# An antibody Fv against a BON domain

This site posed a problem of mixed chemistry: a helix displayed aromatic and aliphatic side chains among polar and charged ones, so a binder had to cover greasy surface without stranding hydrogen-bonding groups. The target was a BON domain-containing protein from a Planctomycetota bacterium.

Target sequence: MENPSHLRHELENRIRTHTGRRIRDLAIELRPERVVLRGHTSTYYLKQLAQHGVREILPHVSLENAIIVEGQASLAG

Starting Fv: VH: QVQLVQSGAEVKKPGASVKVSCKASGYTSTGALIHWVRQAPGQGLEWMGEILISSGSTNYNEKFNTRVTMTRDTSTSTVYMELSSLRSEDTAVYYCVLIYHDDDGPILNYWGQGTTVTVSS VL: DIQLTQSPSFLSASVGDRVTITCSASTSDGSLEWYQQKPGKAPKLLIYTASKLQSGVPSRFSGSGSGTEFTLTISSLQPEDFATYYCHQLPADSSTFGQGTKLEIK

Computed backbone of the complex, before any changes:
């Protein structure tokens, strides 16, 4: 495997570029069998953009998008 | 004022391809997603896929994955949807839809006027 | 595979009635939207994120629900509300519409 720290940094940069840095506490977990995205955002639109960022670098990876959309969570109260 | 203007109606034979254009204007976000949605006569809405204008990154409905191609031209703010190997079941109105919703702005959800594609022998 | 089931498929009602339409999703991971469509026109967004009213939409429209069960309510039906209504779920990796509910004048 190439340097995982470099891959994670490149993924973070791509996601931050697409989302206008609007994913709070963005974390990328590189597991042997999948990539896991974590963080908080206000819309599913921004969650979709984060996923596009990953696919541009890793087009076929198994991806678990675990970013929490708070606008929907805050309505539940 | 956001506007989505689509190309005109098309009549095609089975086995041909169709390419529909959608020119988007009046928006300022580089993160805009353009979705393509079709509606066969008397039927419901069917999502075909999406394209991120800024990068050209696409996500297709698996039903169309082998037959659909979405592209964009950033210099003209135009996206294209091409559907190949047409069948009579592909007769529908095809819509492009602009969606943009971030923390600081209003939701943008704008539909093009639709493009009728008729596939007949 | 994501499924979005609306109920009822057809609804007949009178002006002034309170109308409810339900939408049941096979997954809880996605934004839920409601659209109105009149014949020959593109759909119009009414409700986003399950319950937020789109700008310019009358307050007689409301959305509720969470997880996999959602409702659209029209508190007092007006003549211009006779249309077909669709729910739409927008997960990060796909998009699905319900089959539609046609609301007709009684």

All structures and binding effects here were computed rather than measured, and could be mistaken. Heavy- and light-chain residues carry the prefixes H: and L:, target residues carry none, and numbering runs sequentially along each chain.

At the start, the heavy chain covered Y45, L49 and H52, with CDR-H3 aspartates reaching R22, while the light chain met Y44, K47 and Q48. Each step mutated the working design, the best one so far.

## The loops around the Y44–H52 helix

The first step, H:I107A, shortened a CDR-H3 isoleucine that had no lasting contact with the target. The variant was expected to fall short of the working design in binding. Alanine made no lasting contact either, and new contacts elsewhere with H52 and N65 did not explain the loss. Perhaps isoleucine supported the loop's shape.

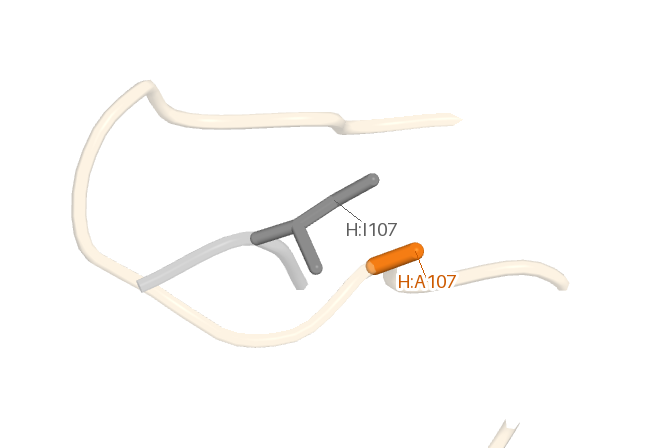
H:I107A, with no target residue near enough to draw; close-ups show old side chains in gray, new ones in orange and target residues in blue. Only one of the repeated predictions is pictured each time, with dashes for its possible hydrogen bonds; the text counts only contacts that most of the models share.

L:S31I replaced a CDR-L1 serine that rested against Y44. The prediction was that it weakened binding. No reliable pose emerged, but a branched side chain may have crowded the loop's approach to the tyrosine.

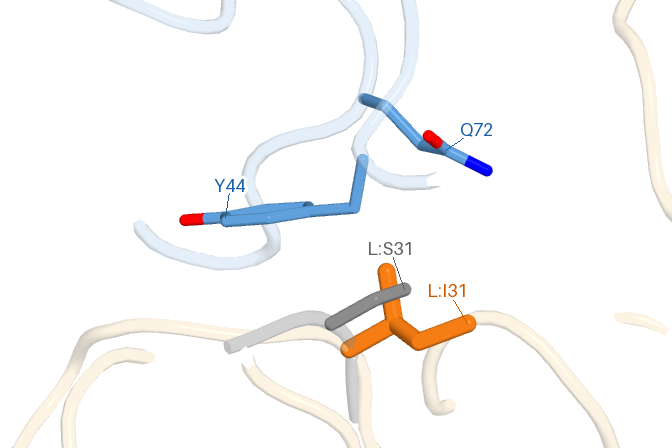
L:S31I with target residues Y44 and Q72.

H:L52Y changed a CDR-H2 leucine nestled against H18, L49 and H52. Predicted affinity dropped steeply. The variant could not be placed with confidence; a long, rigid ring plausibly did not fit where leucine had.

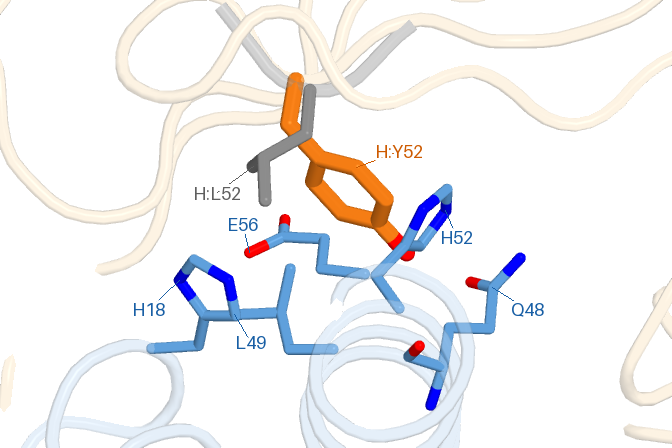
H:L52Y laid onto the earlier design's pose, with H18, Q48, L49, H52 and E56.

H:D103S + L:G30Y altered an aspartate hydrogen-bonded to S42 and a glycine whose backbone bonded to Y44. The variant was expected to bind far less well than the working design. Its pose was uncertain, and either the lost charge near R22 or the bulk added to CDR-L1 could have been responsible.

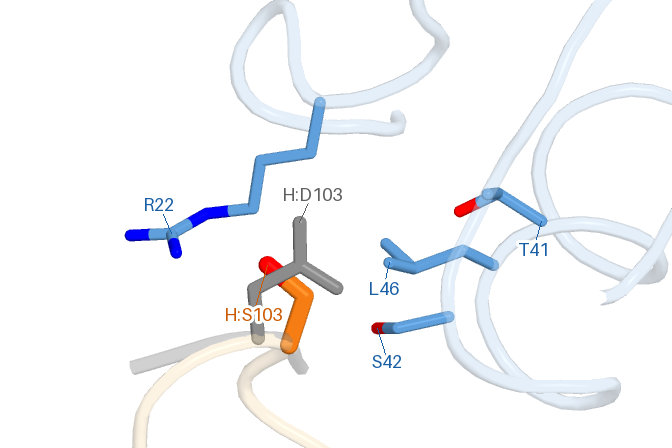
H:D103S laid onto the earlier design's pose, with R22, T41, S42 and L46.

## The surface around Y44, Y45 and Q48

H:N109H + L:S31G changed a CDR-H3 asparagine with no persistent target contact and the serine against Y44. The pair was predicted to strengthen binding and entered the working design. H:H109 made no steady contact, and L:G31 only grazed Y44 and Q72. H:D103 took over from H:D102 in a salt bridge with R22 and added a backbone hydrogen bond, while H:I107 settled against T43. L:D29 and L:G30 lost their bonds to Y44. The loops seemed to have resettled, though neither mutation could be credited alone.

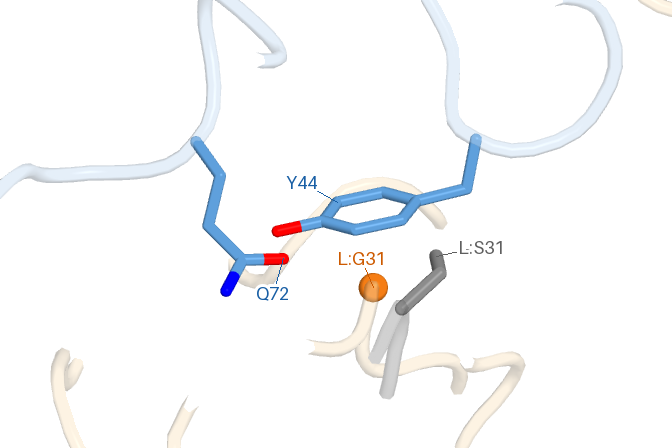
L:S31G with Y44 and Q72.

H:I99E + L:D93E replaced an isoleucine lying against Y45 and an aspartate that just reached Q51. Modelled affinity fell sharply, and no dependable pose was found. Burying a carboxylate beside Y45 seemed likelier to be costly than lengthening an existing acid, but the two were not tested separately.

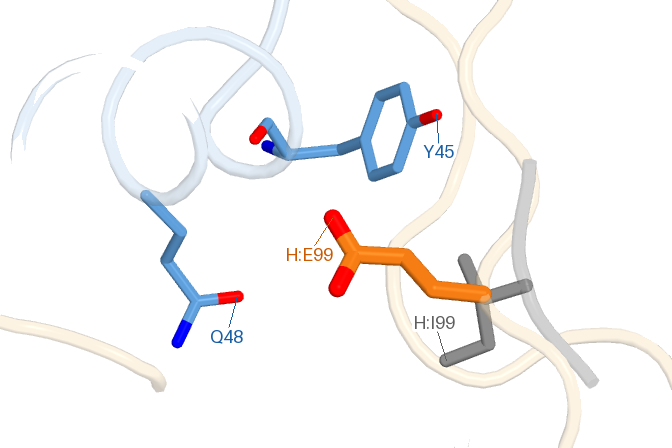
H:I99E laid onto the earlier design's pose, with Y45 and Q48.

L:P91S replaced a CDR-L3 proline at the fringe of Q48. The variant was expected to surpass the working design in binding, and it took its place. The serine's backbone hydrogen-bonded to Q48, L:G30 regained its bond to Y44, and H:H101 met L46, although the H:D103 salt bridge and the contact of L:A92 with N65 disappeared. Proline restricts the backbone and lacks an amide hydrogen, so removing it probably let the main chain engage Q48.

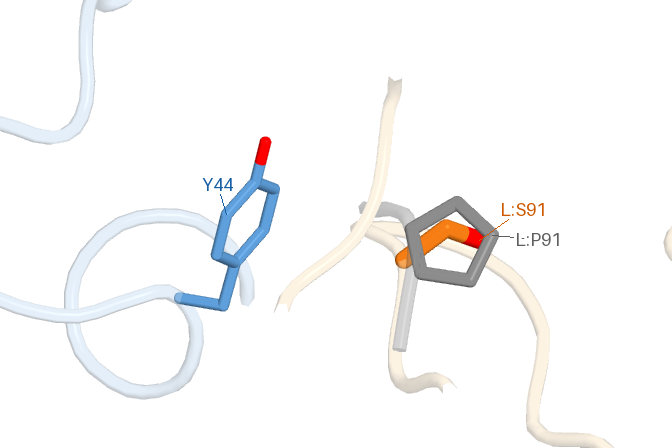
L:P91S with Y44.

## The edges near E56 and K47

H:S55R + H:I99M changed a serine hydrogen-bonded to E56 and the isoleucine against Y45. The calculation suggested much weaker binding. The arginine lay against H18 and formed a salt bridge with E56, but also approached the positively charged R14. Methionine still touched Y45, while H:S57 lost its packing against H52, and L:L90 against Q48. Repulsion may have offset the salt bridge, or flexible methionine may have fitted less well.

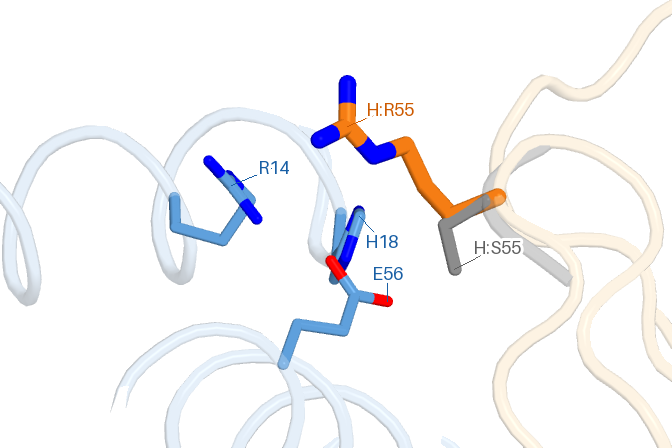
H:S55R with R14, H18 and E56.

H:I107T + L:G31Y replaced an isoleucine now touching T43 and Y45, and the glycine skirting Y44 and Q72. Predicted affinity declined greatly. Tyrosine lay against Y44 and Q72, but threonine kept only Y45, and CDR-H3 lost contact with L46 and a backbone bond to R22. Either mutation could have been at fault, since shrinking H:107 and enlarging L:31 had each fared poorly before.

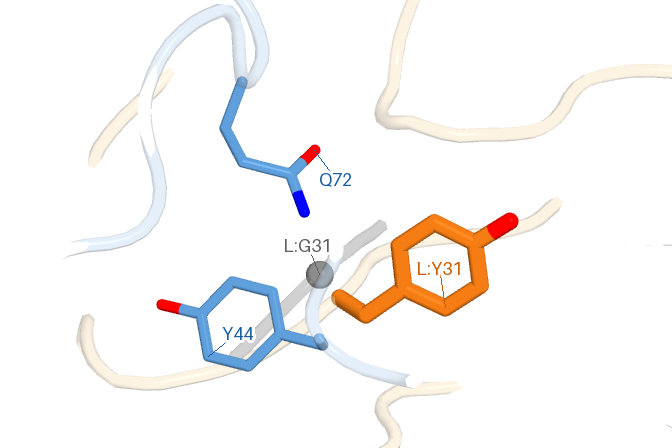
L:G31Y with Y44 and Q72.

H:S54D + H:S55W altered a serine brushing H18 and its neighbour bonded to E56. The variant was expected to trail the working design in binding. Aspartate found no stable partner, while tryptophan spread over R14, H18 and E56 without the serine's hydrogen bond. L:D93 gained a bond to Q51, but H:L52 came away from H52. Extra coverage at this edge apparently did not repay what was disturbed.

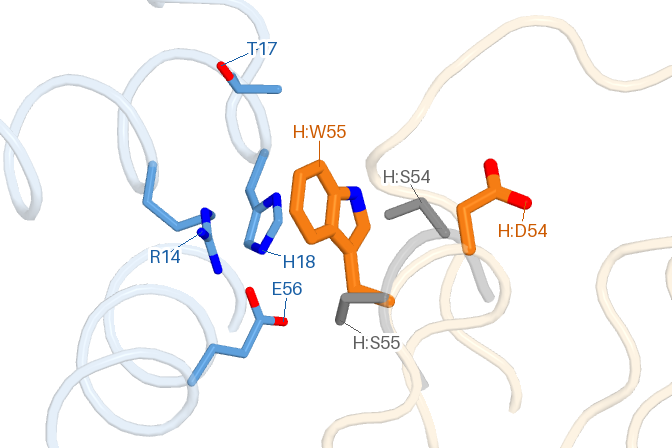
H:S54D + H:S55W with R14, T17, H18 and E56.

L:D29V removed the aspartate that formed a salt bridge with K47. The prediction was that binding weakened greatly. Valine merely grazed Y44 and offered the lysine no countercharge. Because this mutation was made alone, it was good evidence that the acid mattered.

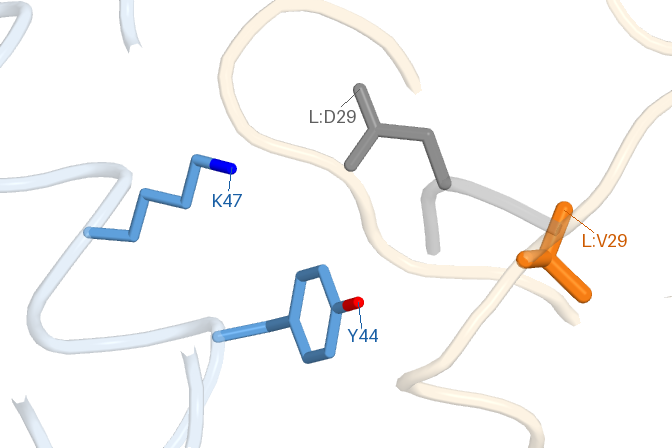
L:D29V with Y44 and K47.

## The heavy-chain face from R22 to H52

H:G31S added a side chain to a CDR-H1 glycine lightly touching H18 and L49. Predicted affinity was about the same, and the working design kept glycine. Serine touched H18 and hydrogen-bonded to its backbone, while its own backbone bonded to Y45. The new bonds may have done little more than replace those to water.

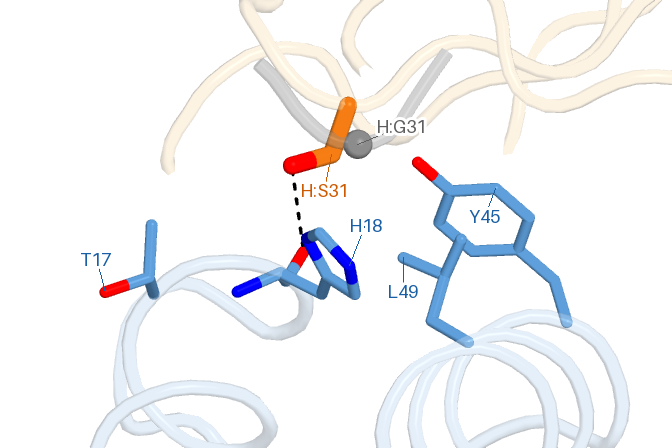
H:G31S with T17, H18, Y45 and L49.

H:L52S + L:T49S trimmed the leucine against H18 and H52 and a CDR-L2 threonine at the margin of G71 and Q72. The variant was expected to fall far below the working design in binding. H:S52 retained only H52, and L:S49 made glancing contacts. H:S54 gained a bond to H18, but H:S55 lost its bond to E56. Lost nonpolar packing was a plausible cause, though the light-chain mutation may have contributed.

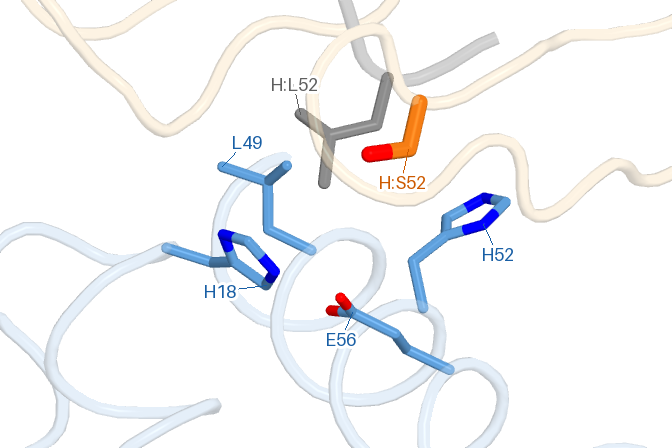
H:L52S with H18, L49, H52 and E56.

H:L52I exchanged that same leucine, against H18 and H52, for its isomer. The model pointed to weaker binding. Isoleucine touched both histidines and L49, yet the backbone bonds from H:D103 to R22 and L:G30 to Y44 vanished. Branching nearer the backbone may have shifted the whole Fv. Together with the tyrosine and serine variants, this suggested that shape mattered here as well as size.

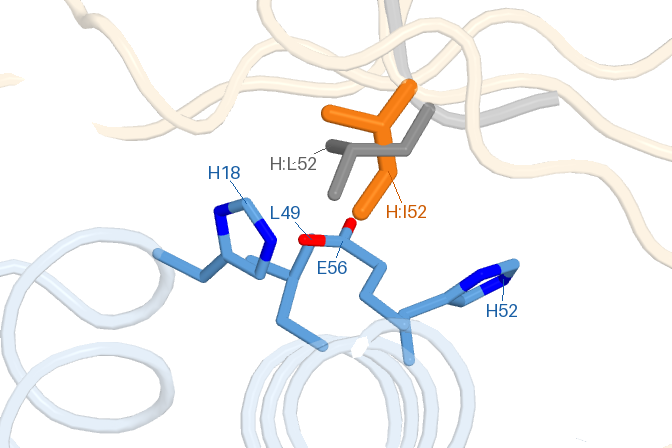
H:L52I with H18, L49, H52 and E56.

H:H101F replaced a CDR-H3 histidine lying against R22 and L46. Predicted affinity climbed, and the mutation joined the working design. Phenylalanine contacted T19, G20, R22 and Y45, while L:T49 closed against G71. Its nonpolar ring probably suited the space between the arginine and tyrosine, with no ring nitrogens needing hydrogen-bond partners.

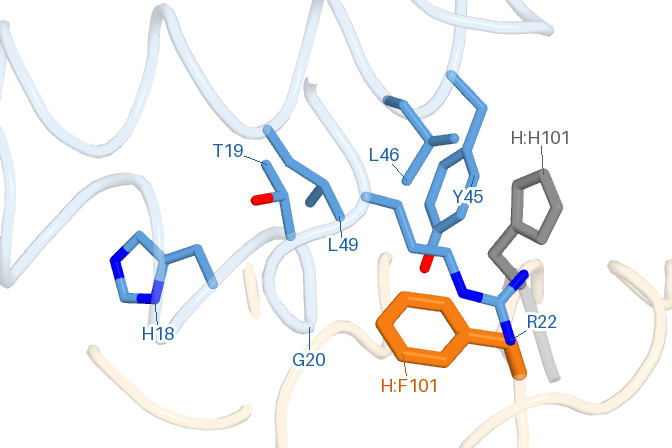
H:H101F with H18, T19, G20, R22, Y45, L46 and L49.

H:N59E + H:I99T changed a CDR-H2 asparagine just reaching H52 and the isoleucine against Y45. The variant was expected to bind far more weakly than the working design. Glutamate hydrogen-bonded to Q51 and formed a salt bridge with the target's R55, and threonine still touched Y45. However, the light chain lost backbone bonds to Q72 and contact with G71. The new pairing may have pulled the Fv out of position, or threonine may have been too small and polar.

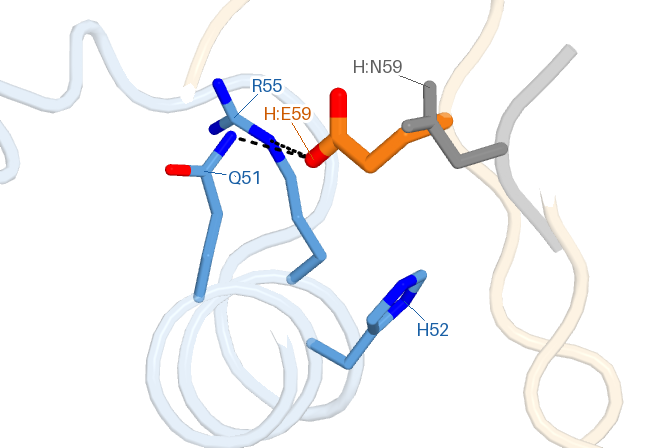
H:N59E with Q51, H52 and R55.

## The whole interface

The best design carried H:H101F + H:N109H + L:S31G + L:P91S. It was predicted to bind far better than the starting Fv, with a confidently modelled interface.

Final Fv: VH: QVQLVQSGAEVKKPGASVKVSCKASGYTSTGALIHWVRQAPGQGLEWMGEILISSGSTNYNEKFNTRVTMTRDTSTSTVYMELSSLRSEDTAVYYCVLIYFDDDGPILHYWGQGTTVTVSS VL: DIQLTQSPSFLSASVGDRVTITCSASTSDGGLEWYQQKPGKAPKLLIYTASKLQSGVPSRFSGSGSGTEFTLTISSLQPEDFATYYCHQLSADSSTFGQGTKLEIK

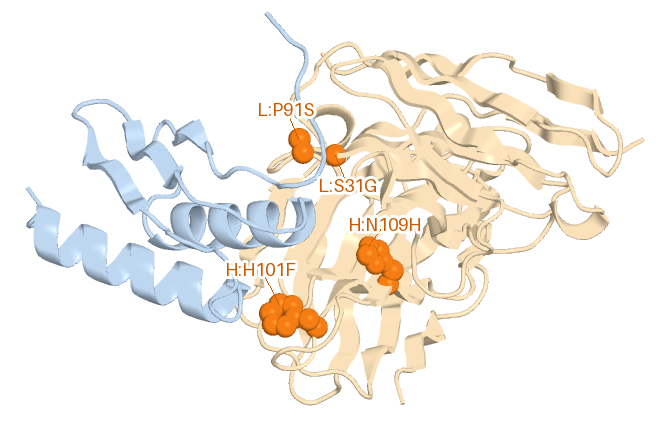
The final complex, with the target in pale blue, the binder in pale orange and side chains that differ from the start as orange spheres.

The predictions favored nonpolar cover for Y45 from H:L33, H:I99, H:I107 and a phenylalanine at H:101, and leucine at H:52 against H18 and H52. Polar partners surrounded these: H:E50 bonded to Q48 and H52, H:S57 to H52, and H:S55 to E56. On the light chain, L:L90 covered Y44 and Q48, serine was preferred to proline at L:91, and a small residue at L:31 accompanied backbone bonds from L:G30 and L:L32 to Q72. An acid at L:29 was also favored, although its salt bridge with K47 was not among the final contacts.

The predictions argued against bulk at L:31, a smaller residue at H:107, and each replacement tried at H:52. Large residues at H:55 and substitutions at H:99 also fared poorly, though only in paired mutations. New salt bridges at the rim were not enough in variants that lost contacts elsewhere.